# Side-chain swaps in a nanobody against a YdhG-like protein

The starting design is a 120-residue nanobody (VHH), modelled against a YdhG-like domain-containing protein from Hyphomicrobiales.

Target sequence: MSRFDRDLDDLLARRPPGVATMSRALIATLRDIRPDLDATVRLGWGSVNFTHPRLGYLCCVYPGKEHAALVFADGRLLDHPRLVDDDKVKRVRWIPFAPGEAIPVDDIAILLAEAIALRS

Starting nanobody: EVQLVESGGGLVQPGRSLTLSCAASGFTIEDYAMGWYRQAPGKQRELVAAIHDESPEYIDSVRGRFTISRDNAKNSIYLQMNSLRPEDTALYYCARLPAGNDNDIEDTYWGQGTQVTVSS

Computed backbone of the complex, before any changes:
């Protein structure tokens, strides 16, 4: 069992099973779309971070209490109807995913490509 | 209104210890990743330690010397700094952390900071 797998189990241990399953599905989707991104569990931040080797941190999977969120670092510069914020954030935007929700793989691929282009 | 109030900074000799405290109001720290950042003169603000749930994370230069902790009942976090070095000299900020991004200062909530000076 890899360090990533151990840390991921630790991260998800305190989350509802549906959120944990959704989080794993989002992580797998991101890895399939962009296998060049480095995935790291950040236990002190509560997330799985996806970092481009040259361009830096792009996005994370954040397992919440009721949803798994796909969070984009440059989210304010991205345009997608599912991206949300709250009154308290300036830069980040996220897409919340409820347990069992379908994952829009093509939309996520486009958002990742746009996030990379903003940094290039 | 989110407020973070740091205390416990001071002037100390190398090899000595300090404990920093941060009292939070306007939100419940249990629901967030919390952290300590520091900024030395002429340098960028950098993460020192983060804690989500009960899992801490540290930068390499402080691992083994600094300990972050939280007291949910007092809505407070702490940084125990042992074996202090001159390079630890900085303004130390308590922070409520955005999901996943250890460099997103725009979405981080900060206190005013408390000065730590390590000098013989």
């Amino acid at each position: 069992m890899s360090r990533f797998d151990r840390d991921l189990d630790d991260l998800l241990a305190r989350r509802p099973p549906g959120v944990a399953t959704m989080s794993r599905a989002l992580i797998a989707t991101l890895r399939d779309i962009r296998p060049d991104l480095d995935a790291t569990v950040r236990l002190g931040w509560g997330s799985v971070n996806f970092t481009h080797p040259r361009l830096g941190y792009l996005c994370c999977v954040y397992p919440g209490k009721e949803h798994a969120a796909l969070v984009f670092a440059d989210g304010r510069l991205l345009d997608h109807p599912r991206l949300v914020d709250d009154d308290k954030v300036k830069r980040v935007r996220w897409i919340p995913f409820a347990p069992g929700e379908a994952i829009p793989v093509d939309d996520i691929a486009i958002l990742l490509a746009e996030a990379i282009a903003l940094r290039s | 209104e989110v407020q973070l109030v740091e205390s416990g900074g001071g002037l100390v000799q190398p090899g000595r210890s300090l404990t920093l405290s941060c009292a939070a109001s306007g939100f419940t720290i249990e629901d967030y990743a919390m952290g300590w950042y520091r900024q030395a003169p002429g340098k960028q603000r950098e993460l020192v330690a983060a804690i989500h749930d009960e899992s801490p994370e540290y930068i390499d230069s402080v691992r083994g010397r600094f300990t972050i902790s939280r007291d949910n009942a007092k809505n407070s976090i702490y940084l125990q700094m042992n074996s202090l070095r001159p390079e630890d000299t900085a303004l130390y900020y308590c922070a409520r952390l955005p999901a996943g991004n250890d460099n997103d200062i725009e979405d981080t909530y900060w206190g005013q900071g408390t000065q730590v000076t390590v000098s013989s």

Nothing here has been assayed: the structures and all effects on binding are computed. Numbering is sequential along each chain and follows no antibody scheme. Target residues are labelled as such, and all others belong to the nanobody.

Ala33, Leu47, Ala50, His52, Leu97, Pro98 and Asp102 gather around the indole ring of target Trp45. Nearby, His52 and Glu57 of CDR2 hydrogen-bond to the backbone of the same target loop. In CDR3, Asp107 and Tyr109 engage the backbone of another stretch, target Lys88 to Val92. Salt bridges join Asp31 to target Lys65, Glu57 and Asp102 to target Arg42, Asp104 to target Arg91, and Glu106 to target Arg76.

Each step alters the best design so far, called the template, and is compared with it.

## Step 1: His52Leu and Glu57Ser

Together, His52Leu and Glu57Ser are predicted to weaken binding greatly. In the template, His52 lies along target Gly44 to Gly46, while Glu57 pairs with target Arg42 and hydrogen-bonds to the backbone of target Leu43 and Gly44. Leucine lacks the flat, polar ring, and serine lacks both reach and charge. The variant cannot be placed reliably on the target, so either loss could be responsible.

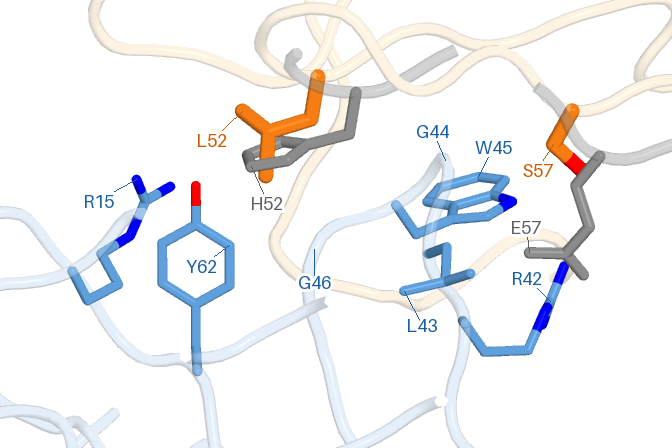
His52Leu and Glu57Ser beside target Arg42 to Gly46, with old side chains in gray, new ones in orange and target residues in blue. These views use one predicted model apiece and draw its polar contacts as dashes; only those that persist from model to model count as bonds in the text.

## Step 2: Asp53Glu and Glu57Asp

The calculation strongly disfavors Asp53Glu with Glu57Asp. Before these CDR2 swaps, Asp53 rests against target Arg14 and Glu57 pairs with target Arg42; afterward, no dependable arrangement emerges. Each swap keeps the charge and changes the length by one methylene group, which suggests that the placement of a carboxylate matters here.

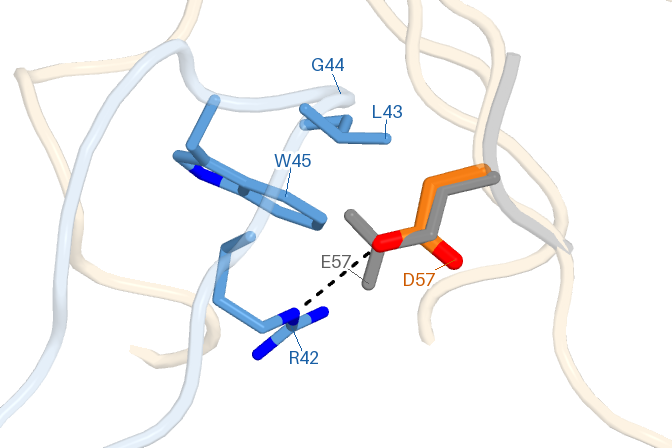
Glu57Asp with target Arg42, Leu43, Gly44 and Trp45.

## Step 3: Asp53Glu and Asp102Glu

Asp53Glu and Asp102Glu give a better predicted binder. The longer Glu53 forms salt bridges with target Arg14 and Arg15, while Glu102 retains the contacts with target Arg42 and Trp45. Elsewhere, Glu57 meets target Trp45 and Asp104 loses its bridge to target Arg91.

The new charge pairing plausibly explains the gain, though neither swap is tested alone. Since Glu53 is accommodated here, Glu57Asp looks the likelier problem in step 2. Both swaps enter the template.

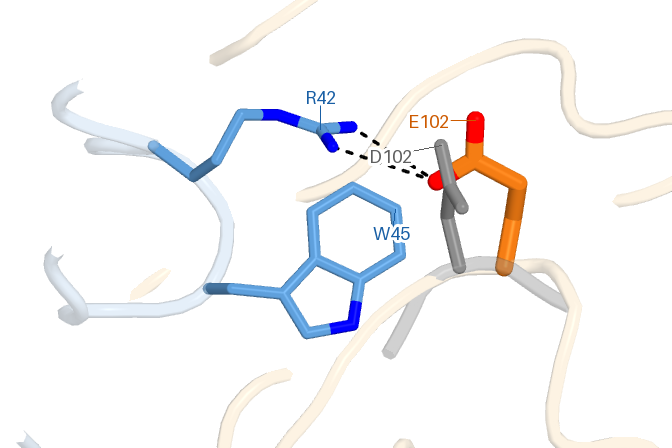
Asp102Glu beside target Arg42 and Trp45.

## Step 4: Asp104Glu and Asp107Lys

Asp104Glu with Asp107Lys is predicted to destabilize the complex severely. Asp107 accepts hydrogen bonds from the backbone of target Lys90, Arg91 and Val92, whereas Lys107 only grazes target Lys88 and Val89. Glu104 finds no lasting partner, and the links from Glu106 to target Arg76 and Tyr109 to target Lys88 disappear. The lysine is the probable cause, since its side chain cannot accept those bonds and brings positive charge to a basic loop.

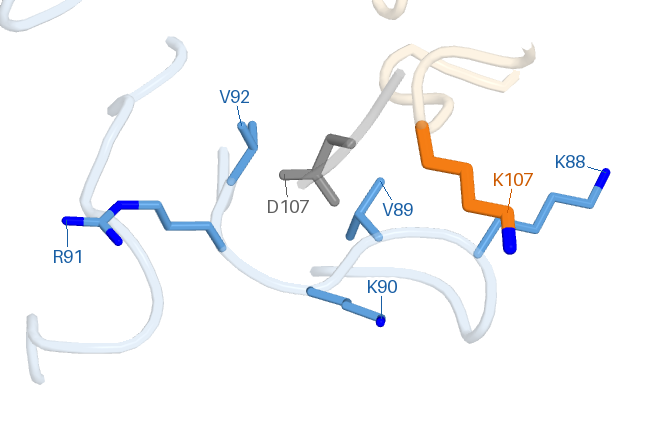
Asp107Lys against target Lys88 to Val92.

## Step 5: Ala50Thr and Ile51Val

Predicted binding is essentially unchanged by Ala50Thr and Ile51Val. Thr50 stays against target Gly44 and Trp45 and adds a hydrogen bond to that glycine's backbone, while position 51 remains marginal. Leu47 and Glu57, however, lose touch with target Trp45, perhaps offsetting the new bond. The template is retained.

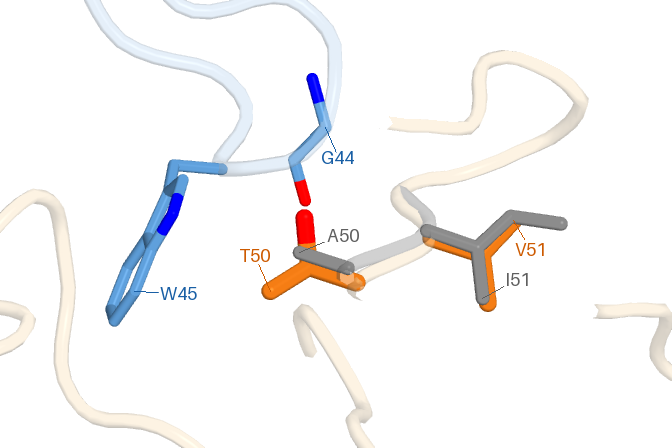
Ala50Thr and Ile51Val near target Gly44 and Trp45.

## Step 6: Glu53Arg and Asn101Ser

With Glu53Arg and Asn101Ser, the nanobody is a poorer predicted binder. The salt bridges from position 53 to target Arg14 and Arg15 vanish, and the new arginine lies against the like charge of target Arg15. In CDR3, Ser101 meets target Tyr57 as asparagine does, so charge reversal is the more natural explanation.

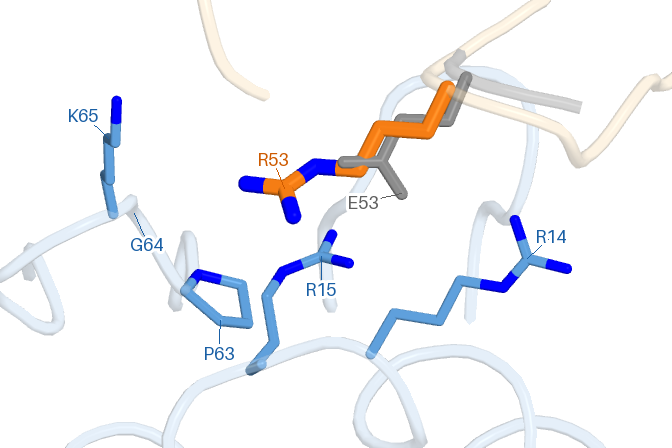
Glu53Arg with target Arg14, Arg15 and Pro63 to Lys65.

## Step 7: His52Val and Tyr109Glu

His52Val and Tyr109Glu are heavily disfavored by the calculation. In the template, His52 lines target Gly44 to Gly46 and hydrogen-bonds to target Tyr62, while Tyr109 bonds to the backbone of target Lys88. The variant has no trustworthy placement from which to read new contacts. As in step 1, an aliphatic residue replaces the histidine, but a second swap again prevents a clean attribution.

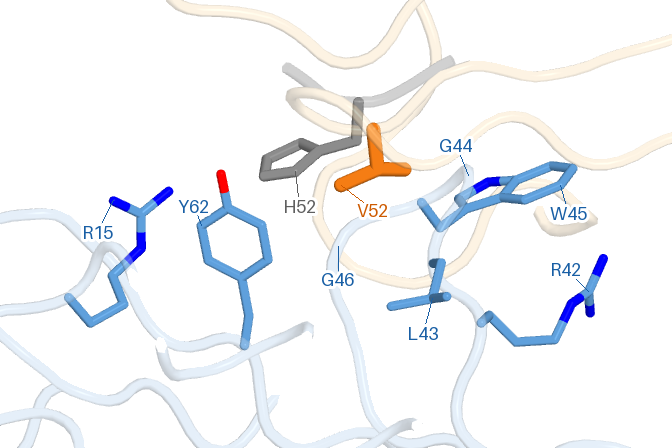
His52Val, with the variant laid onto the template's pose, near target Arg42 to Gly46 and Tyr62.

## Step 8: Glu57Ile and Asp104Met

A much poorer predicted binder results from Glu57Ile and Asp104Met. Ile57 touches target Gly44 and Trp45, but its hydrocarbon side chain supplies neither the salt bridge to target Arg42 nor the backbone hydrogen bond. Ala50 also parts from target Gly44.

Several contacts appear, including Met104 with target Tyr57 and Ala73 and a bridge from Glu30 to target Lys65, yet they do not compensate. Read with steps 1 and 2, this suggests that position 57 needs both the charge and the length of glutamate.

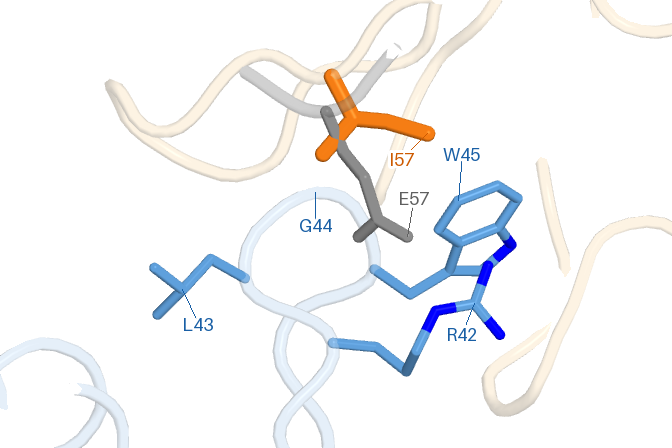
Glu57Ile alongside target Arg42 to Trp45.

## Step 9: Tyr32Glu and Glu102Asp

The calculation is largely indifferent to Tyr32Glu with Glu102Asp. Tyr32 in CDR1 has no regular partner, and Glu32 only brushes target Lys88. Asp102 gives up contact with target Trp45 but keeps the bridge to target Arg42, so either acid appears workable there. This hints that Glu53 supplies more of the gain in step 3. Neither swap is kept.

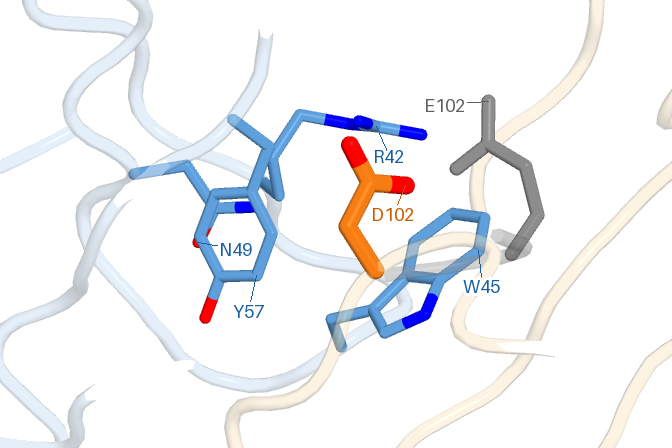
Glu102Asp among target Arg42, Trp45, Asn49 and Tyr57.

## Step 10: Ala33Ser and Asn101Gln

Ala33Ser and Asn101Gln leave the predicted stability of the complex about where it was. Ala33 sits against target Trp45, which the more polar serine scarcely reaches. Gln101 keeps target Tyr57 and extends to target Val92, while Asp107 loses its packing against that valine and His52 its bond to target Tyr62. Small gains and losses may cancel, and the template stands.

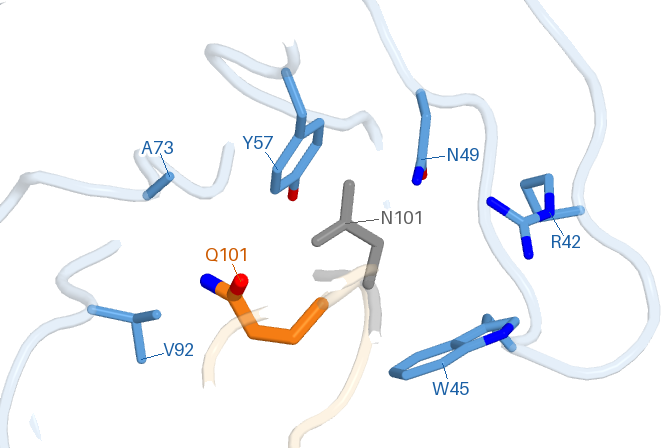
Asn101Gln with target residues including Tyr57, Ala73 and Val92.

## Step 11: Ser55Arg and Leu97Met

Ser55Arg with Leu97Met makes a comparable predicted binder. Arg55 preserves the contact with target Leu43 and adds a salt bridge and a backbone hydrogen bond to target Asp10. It also approaches target Arg14, whose repulsion may erase the benefit. Met97 covers target Trp45 much as leucine does. These swaps are not carried forward.

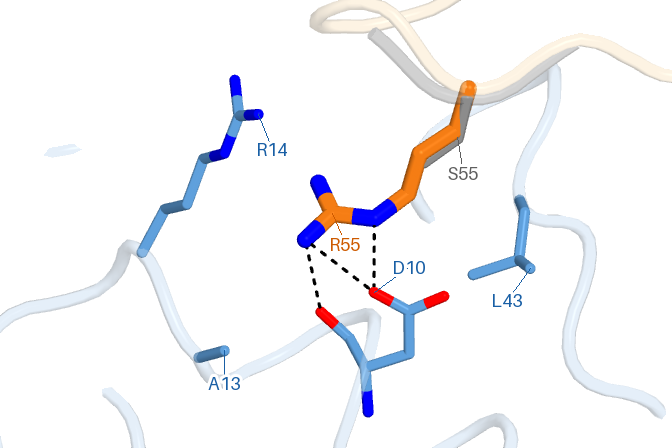
Ser55Arg near target Asp10, Ala13, Arg14 and Leu43.

## Step 12: Asn101Ser and Asp104Asn

Asn101Ser and Asp104Asn have little net effect on predicted binding. Ser101 still meets target Tyr57, and position 104 only skims target Arg91 and Val92, whether acid or amide. The template stays, and the apparent tolerance of Ser101 strengthens the case against Arg53 in step 6.

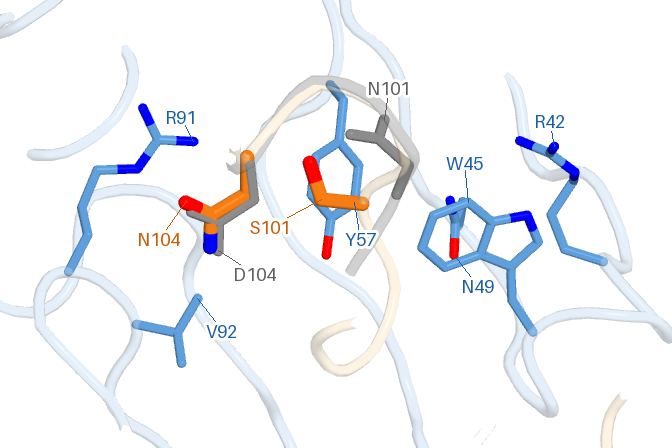
Asn101Ser and Asp104Asn with target residues including Tyr57, Arg91 and Val92.

## Step 13: Arg96Tyr and Gly100Asp

The CDR3 swaps Arg96Tyr and Gly100Asp are predicted to weaken binding. Both positions go from light contact to closer engagement: Tyr96 hydrogen-bonds to the backbone of target Lys88, and Asp100 to target Asn49 and Tyr57. Neighbors gain contacts too, but Glu106 loses its bridge to target Arg76, Asp107 leaves target Val89, and Glu57 leaves target Trp45. The swaps may reshape CDR3 at the expense of more useful interactions.

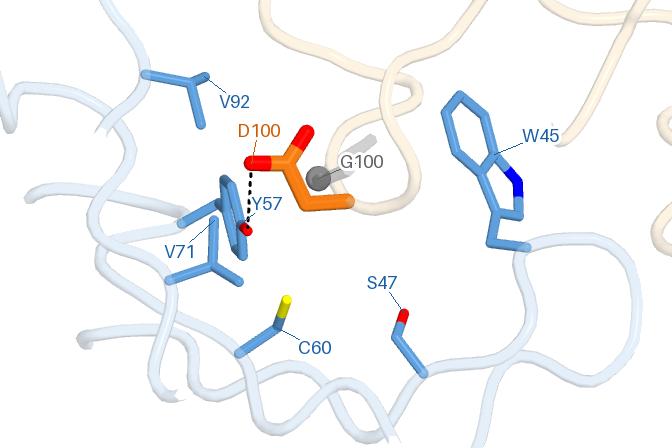
Gly100Asp among target Trp45, Ser47, Tyr57, Cys60, Val71 and Val92.

## Step 14: Pro56Ala and Asp104Asn

Pro56Ala with Asp104Asn is predicted to stabilize the complex greatly. The contacts do not explain why. Ala56 gains only a faint touch on target Gly44, and Asn104 remains at the fringe of target Arg91 and Val92. Glu57 even loses its hydrogen bond to target Gly44 and its contact with target Trp45, and Asp107 its packing against target Val92.

Because Asp104Asn shows no benefit in step 12, removing the proline may be what helps, perhaps by relaxing the CDR2 backbone. Both swaps join the template.

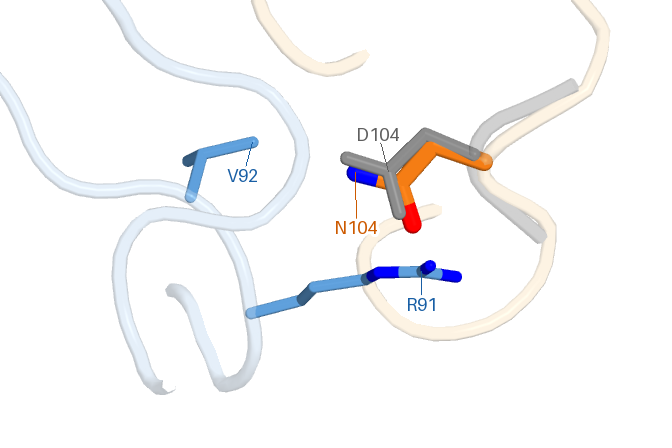
Asp104Asn beside target Arg91 and Val92.

## Step 15: Asn104Asp and Tyr109Gly

Asn104Asp and Tyr109Gly yield a far poorer predicted binder. Position 104 keeps its faint contacts with target Arg91 and Val92, whereas Gly109 loses the hydrogen bond to the backbone of target Lys88 and finds no substitute. Trading a large ring for flexible glycine could also loosen the base of CDR3, although a cost from the restored aspartate cannot be excluded.

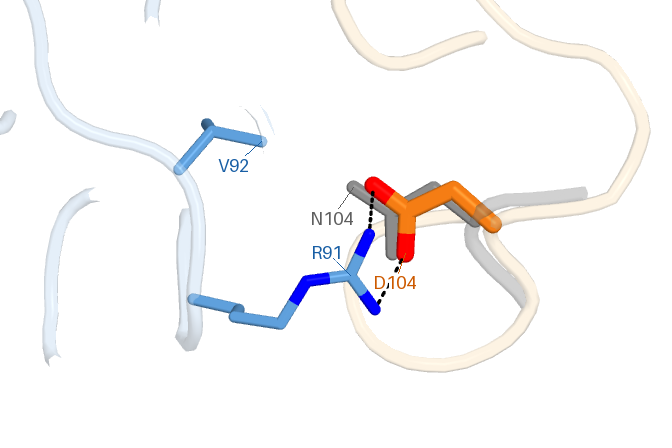
Asn104Asp beside target Arg91 and Val92.

## Step 16: Ser55Glu and Pro98Met

The calculation disfavors Ser55Glu with Pro98Met. Glu55 still lies against target Leu43 but brings its negative charge close to target Asp10. Met98 exchanges proline's slight contact with target Trp45 for packing against target Val92 and Trp94, while Ala99 loses target Val71. Repulsion, an altered CDR3 shape or both could account for the result.

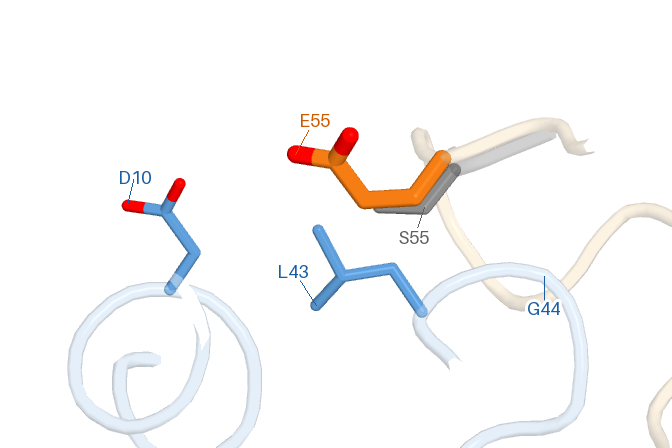
Ser55Glu with target Asp10, Leu43 and Gly44.

## Step 17: Asn101Leu and Glu102Asp

Binding is predicted to weaken sharply with Asn101Leu and Glu102Asp. The positions trade partners, with 101 moving from target Tyr57 to target Trp45 and 102 doing the reverse. The bridge from 102 to target Arg42 is lost, as is the backbone bond from Gly100 to target Asn49. Since Asp102 keeps its bridge in step 9, the hydrophobic leucine may be drawing the loop out of register as it settles on the indole.

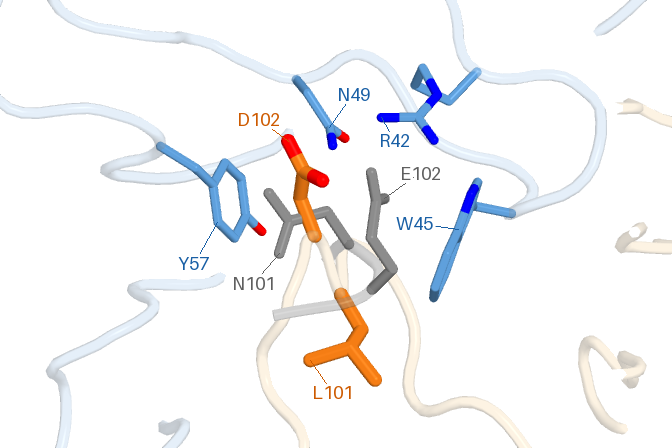
Asn101Leu and Glu102Asp among target Arg42, Trp45, Asn49 and Tyr57.

## Step 18: Glu53Asp and Leu97Met

Glu53Asp and Leu97Met are predicted to destabilize the complex. The contacts offer little explanation: either acid at 53 bridges to target Arg15, and either residue at 97 rests on target Trp45. Met97 appears tolerated in step 11, so the shorter reach of Asp53 is the likelier cause, in keeping with step 3. The template is unchanged.

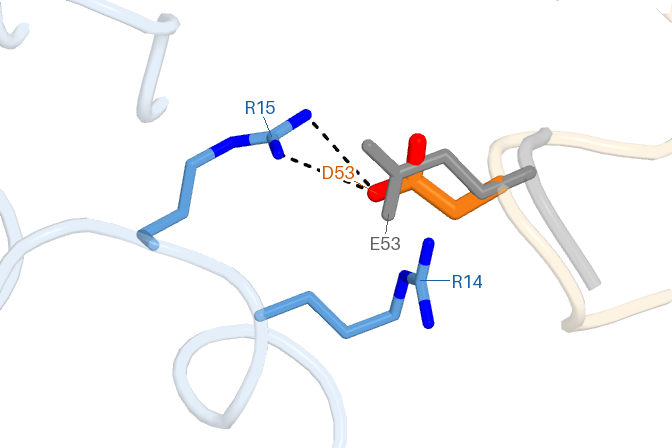
Glu53Asp next to target Arg14 and Arg15.

## The resulting design

The best of the series is the template from step 14, a far better predicted binder than the start. It carries Asp53Glu, Pro56Ala, Asp102Glu and Asp104Asn, and its interface is modelled with confidence.

Final sequence: EVQLVESGGGLVQPGRSLTLSCAASGFTIEDYAMGWYRQAPGKQRELVAAIHEESAEYIDSVRGRFTISRDNAKNSIYLQMNSLRPEDTALYYCARLPAGNENNIEDTYWGQGTQVTVSS

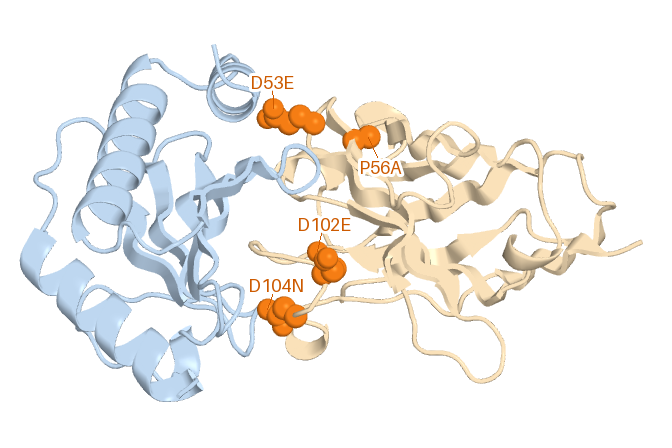
The whole final complex, with the target in pale blue, the nanobody in pale orange and side chains that differ from the start as orange spheres.

## What this target wants from a binder

The predictions favor a close, largely nonpolar enclosure for target Trp45, built from Ala33, Leu47, Ala50 and Leu97, with His52 lying along the target loop. Around it they favor acids that reach the target's basic residues: glutamate at 53 for target Arg15, and glutamate at 57 with either acid at 102 for target Arg42. Asp31 and Glu106, never varied here, pair with target Lys65 and Arg76. Asp107 and Tyr109 appear suited to holding the backbone of target Lys88 to Val92, and Ala56 with Asn104 is favored despite little direct contact.

Because the swaps come in pairs, advice on single positions remains an inference. The calculation disfavors variants that replace His52, Glu57, Asp107 or Tyr109, put a positive charge at 53, or put an acid at 55 near target Asp10. It accepts several polar side chains at 101 but argues against leucine there, and for caution at Arg96, Pro98 and Gly100. Additional contacts alone do not make a better predicted binder, especially when they displace existing salt bridges and backbone hydrogen bonds.